# Minibinder design against a Chloroflexota Rieske domain-containing protein

The target was a Rieske domain-containing protein from Chloroflexota.

Target sequence, possibly one domain of the protein: MSEYRRVAKTEDIEPGEMKFVREQGTAILLVNVDGNIYALSDFCTHSRCYLHEGKLKGKTLTCRCHFAEFDVTTGGVLGPPAKRSLVTYPVKVEGKHILVAI

Starting binder sequence: GYEGLTLAELIALYGRLSPKVTRLVFLWKRIRDDPNYPSPGAKRAALARLAKEIFAIHERMMRIADLIRERQ

All structures and binding outcomes described here came from computational prediction, and none was measured.

## Target H66, E69 and P80, and the binder's periphery

Trial 1, V21A+A65S, was predicted to make the binder more potent than the starting design. Binder V21, in helix 1, had rested against target H66, whereas A21 made no lasting contact. Position 65, in helix 2, did not engage the target as either alanine or serine. Elsewhere, target H66 lost its hydrogen bond to binder S18, gained one from binder Y14 and came to lie against binder H58. A smaller residue at 21 may have let the histidine settle differently, but neither change was tested alone. Both were carried forward, and this variant became the incumbent, the best design so far.

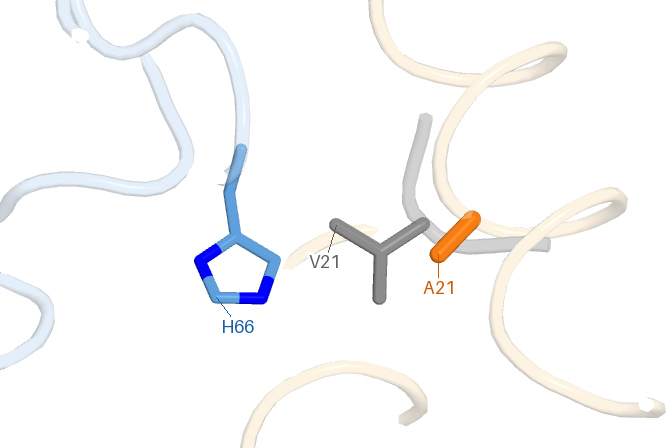
V21A beside target H66, with the old side chain in gray, the new one in orange and the target residue in blue. Throughout, dashed lines are the polar contacts of just the one model drawn; the text goes by what most predictions agree on, which may be fewer bonds.

In trial 2, the R32K+I54F variant was modelled as a much weaker binder than the incumbent. Binder R32 in helix 1 had formed a salt bridge with target E69, and I54 in helix 2 had packed against target P80 and P81. The variant could not be placed reliably on the target, so its contacts were unknown. Lysine keeps the charge with less reach, and phenylalanine may have crowded the prolines, but either change could have been responsible.

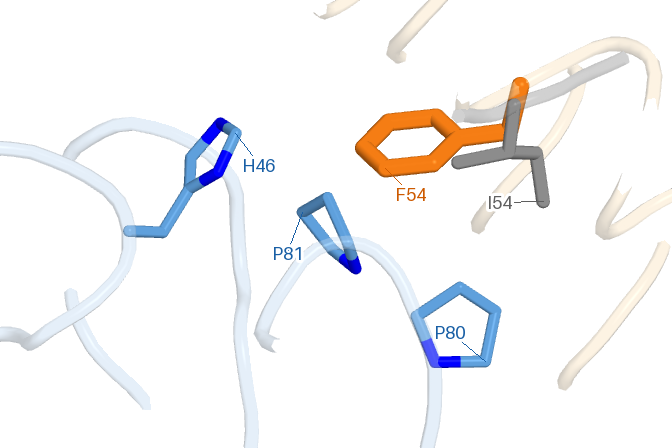
I54F with target H46, P80 and P81, the variant overlaid on the earlier design's pose.

Trial 3, A8E, left predicted affinity about level with the incumbent's. This helix 1 position had no persistent contact with the target before or after, which probably explained why it tolerated a negative charge. The change was not kept.

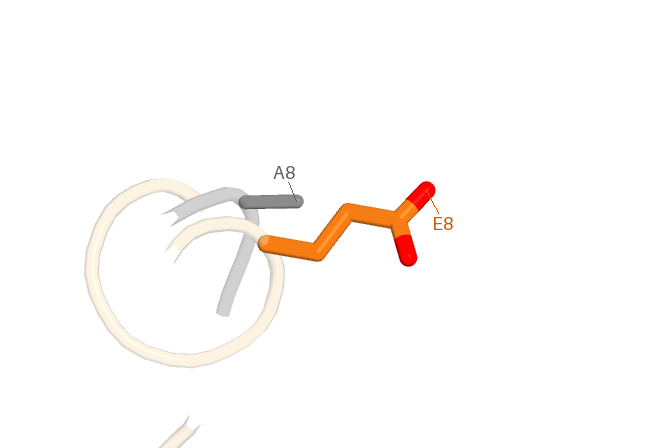
A8E, with no target residue near enough to be drawn.

## Binder side chains around target H66

Trial 4, V25A, was predicted to leave the binder far less potent than the incumbent. Binder V25 in helix 1 had lightly touched target H66, F67, P80 and P81. Alanine only grazed H66, and the hydrogen bond from binder Y14 to that histidine disappeared. Light as its contacts were, the branched valine seemed to fill a space between the target's H66 region and its prolines that a methyl group could not.

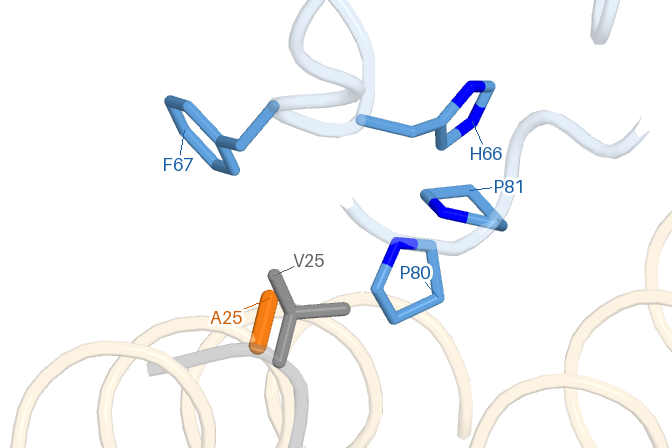
V25A among target H66, F67, P80 and P81.

In trial 5, the Y14W variant was computed to be a weaker binder than the incumbent. Binder Y14 in helix 1 had hydrogen-bonded to target H66, while tryptophan found no stable contact. The larger ring lacks tyrosine's hydroxyl, which suggested that this position needed a well-placed polar group more than aromatic bulk.

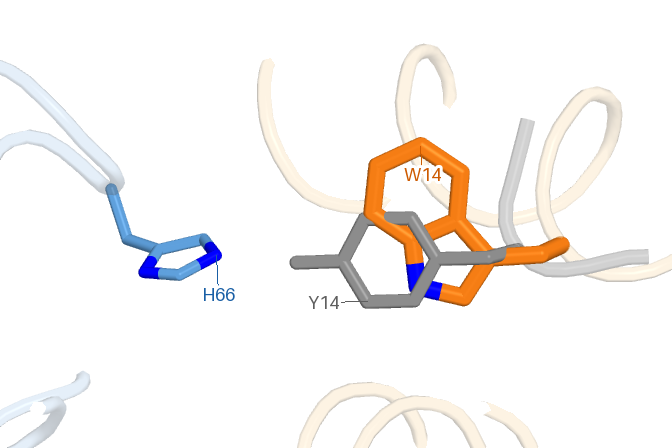
Y14W with target H66.

Trial 6, M61R, brought a large loss of predicted affinity against the incumbent. Binder M61 in helix 2 had only brushed target H66. Arginine formed a hydrogen bond to it, but the bond from binder Y14 was lost. The arginine may have displaced a better partner, or brought a charge into a place poorly suited to one. A new hydrogen bond was therefore no guarantee of improvement.

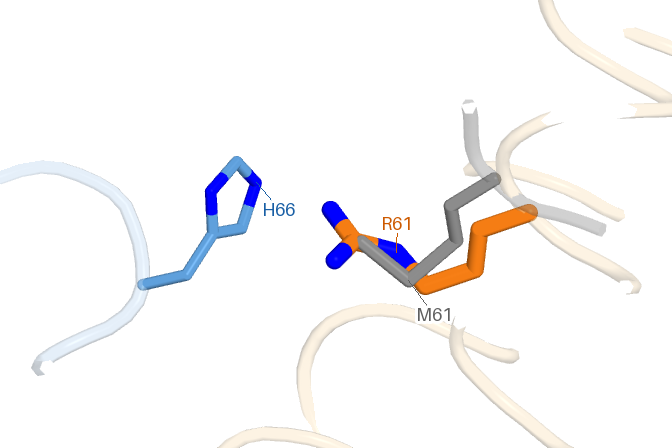
M61R with target H66.

## The target's C65–E69 and P80–K83 segments

Trial 7, K29F+F55R, was expected to make the binder much less potent than the incumbent. Binder K29 in helix 1 had hydrogen-bonded to the backbone of target F67, and had both packed against target E69 and formed a salt bridge with it. Binder F55 in helix 2 had lain against target P80, P81 and K83. No trustworthy bound arrangement emerged for the variant. Phenylalanine cannot supply lysine's polar bonds, and arginine would put a positive charge near target K83, so both changes were plausible causes.

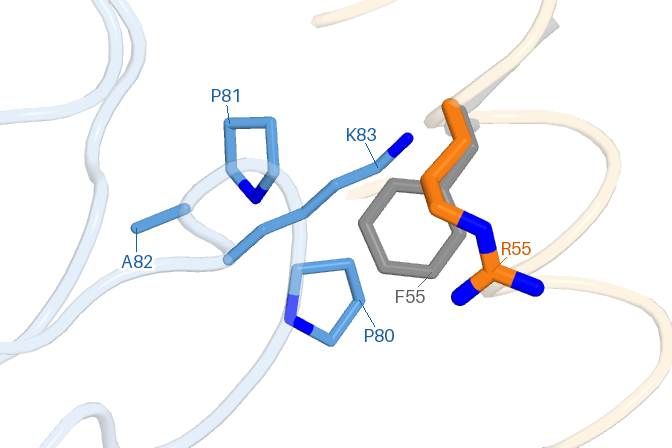
F55R with target P80, P81, A82 and K83, the variant superimposed on the earlier design's pose.

In trial 8, the S18Y variant was predicted to be a stronger binder than the incumbent. Binder S18 in helix 1 had been without a regular partner since trial 1. Tyrosine hydrogen-bonded to the backbone of target C65 and packed against target H66. Its length apparently carried a hydroxyl across a gap that serine could not span, while its ring offered a surface to the histidine. The new incumbent carried V21A+A65S+S18Y.

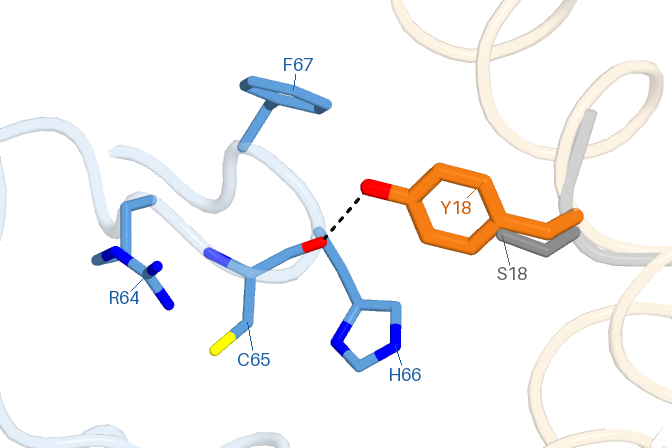
S18Y with target R64, C65, H66 and F67.

Trial 9, Y14W+E59D, lowered predicted affinity relative to the new incumbent. At binder position 14, the hydrogen bond to target H66 gave way to a glancing contact. At position 59 in helix 2, the shorter aspartate preserved the salt bridge with target K83. Y14W was the likelier cause, having been unfavorable alone in trial 5, although a contribution from E59D could not be excluded.

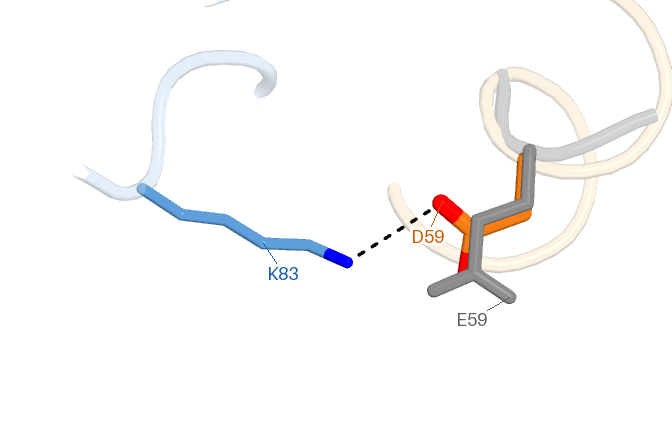
E59D with target K83.

Trial 10, K29F+I54M, rendered the binder far less potent than the incumbent in the prediction. The changes replaced the lysine that bonded to target F67 and E69 and the isoleucine that sat against target P80 and P81. The variant's placement was too uncertain to assign new contacts. K29F had also featured in the large loss of trial 7, which cast suspicion on it, but exchanging a branched isoleucine for a flexible methionine might have mattered too.

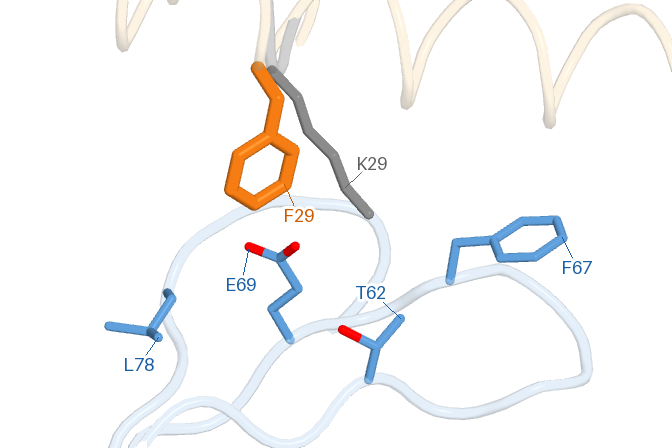
K29F with target T62, F67, E69 and L78, the variant overlaid on the earlier design's pose.

In trial 11, the F26D+E59Q variant was modelled as a far weaker binder than the incumbent. Binder F26 in helix 1 had packed against target F67, and E59 had paired with target K83. Neither replacement held a contact with the target. A small, charged aspartate is a poor match for an aromatic ring, and neutral glutamine cannot form a salt bridge. This trial did not separate the two effects.

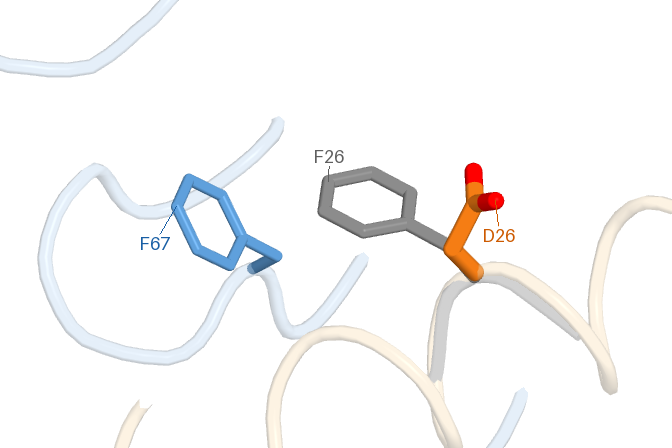
F26D with target F67.

Trial 12, T22D+F55R, gave a steep fall in predicted affinity from the incumbent. Binder T22 in helix 1 had leaned on target F67, and F55 on target P80, P81 and K83. No dependable model of the complex was obtained. Both changes introduced charge where the original side chains had packed against largely nonpolar surfaces, a possible reason for the loss, but neither was isolated.

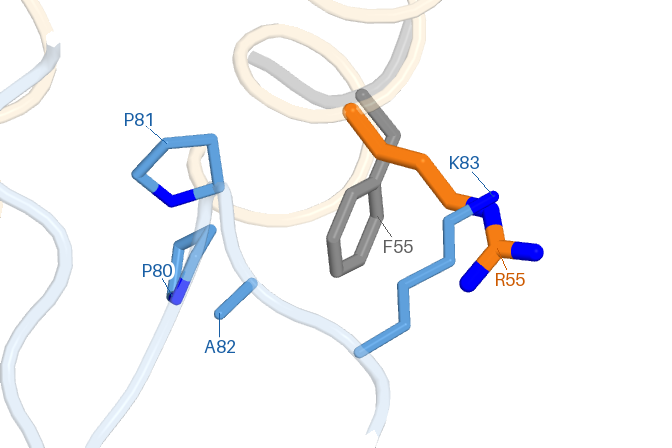
F55R with target P80, P81, A82 and K83, the variant set onto the earlier design's pose.

## The binder's loop and helical faces

Trial 13, P38R, was predicted to leave the binder about as potent as the incumbent. Position 38 lay in the binder's loop, where neither proline nor arginine made sustained contact with the target. The loop apparently did not depend on proline's rigidity. The incumbent was retained.

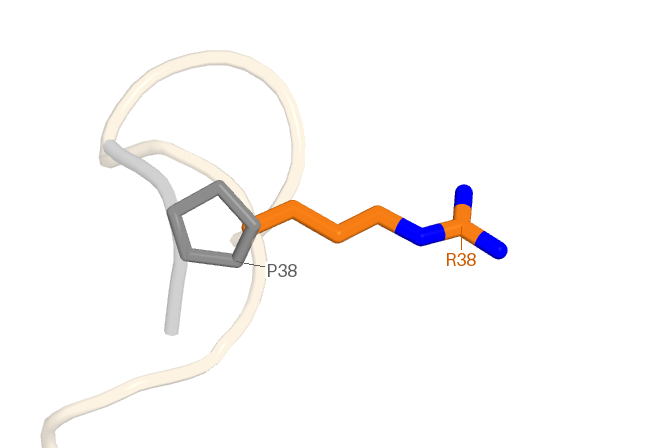
P38R, with no target residue close enough to be shown.

In trial 14, the Y18V variant was computed to bind more weakly than the incumbent. Valine lost both the hydrogen bond to the backbone of target C65 and the packing against target H66. Together with the earlier serine, it suggested that a short side chain, whether polar or hydrophobic, did not engage this loop as tyrosine did.

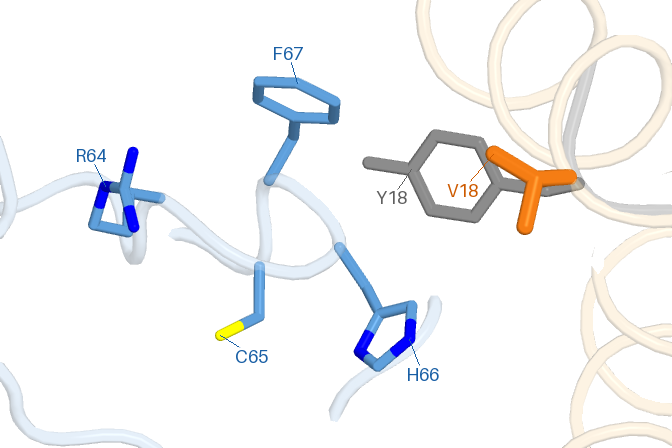
Y18V with target R64, C65, H66 and F67.

Trial 15, A51G, came out near parity with the incumbent in predicted affinity. Alanine and glycine at this helix 2 position both made only marginal contact with target P80. The salt bridge between binder E59 and target K83 disappeared without an evident penalty. This hinted that the bridge was dispensable and that F26D had mattered more in trial 11, though only indirectly. A51G was not adopted.

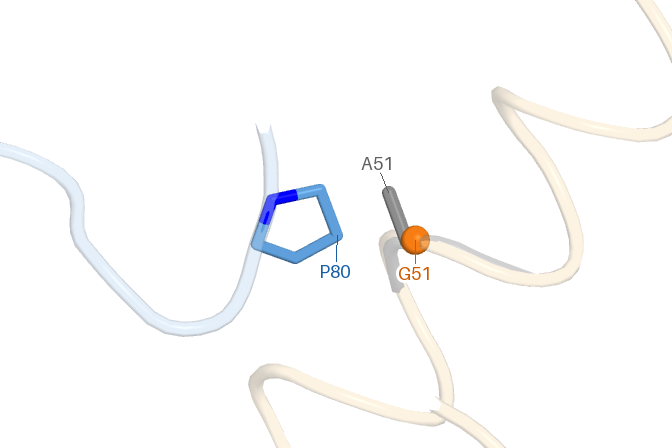
A51G with target P80.

Trial 16, T22K+F55N, was expected to make the binder less potent than the incumbent. Lysine at binder position 22 still packed against target F67, as threonine had. Asparagine at 55 stayed against target K83 but lost P80 and P81. Aromatic rings pack well on proline, so losing the phenylalanine was a plausible explanation, but T22K could also have contributed.

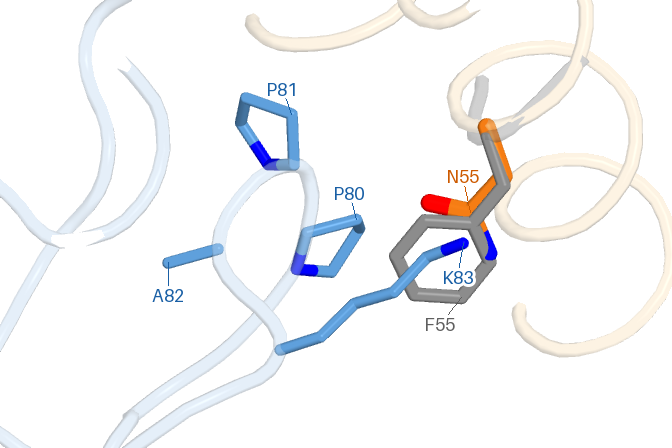
F55N with target P80, P81, A82 and K83.

## The whole interface

The best design overall was the trial 8 variant, carrying S18Y+V21A+A65S. It was predicted to bind far better than the starting design, with a confidently modelled interface.

Final binder sequence: GYEGLTLAELIALYGRLYPKATRLVFLWKRIRDDPNYPSPGAKRAALARLAKEIFAIHERMMRISDLIRERQ

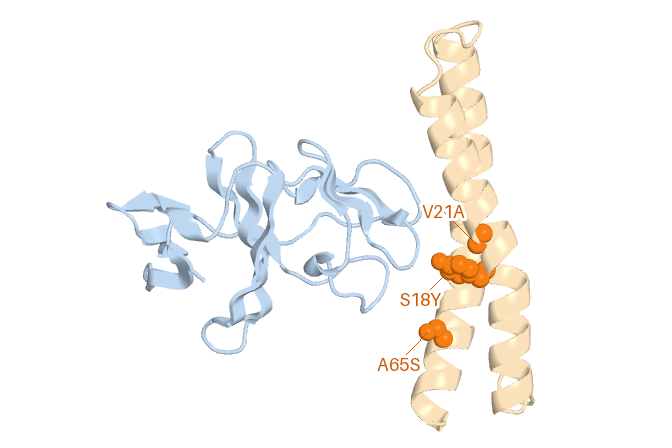
The final complex, with the target in pale blue, the binder in pale orange and the side chains that differ from the start as orange spheres.

## What the target wanted from a binder

Around target H66, the predictions favored tyrosines at binder positions 14 and 18, the first bonding to the histidine and the second packing against it while bonding to the backbone of target C65. Binder H58 and M62, never varied, packed against target H46 and H66. Valine was strongly preferred to alanine at binder position 25. Binder A21 and S65 were supported only as a pair.

Along target F67 and E69, the favored design used binder T22 and aromatic F26 for packing, with positively charged K29 and R32 facing the glutamate. The target's G79–P81 stretch was covered by bulky hydrophobic side chains, binder W28, I54 and F55. W28 was untested, and evidence for the others in both groups came from paired changes. The salt bridge from binder E59 to target K83 appeared less important, and positions 8, 38 and 51 tolerated the changes tried.

The predictions argued against tryptophan at binder position 14, short side chains at 18, alanine at 25 and arginine at 61. They also disfavored the combinations that put aspartate beside target F67, replaced binder K29 or R32, reshaped I54, or exchanged F55 for a polar or charged residue.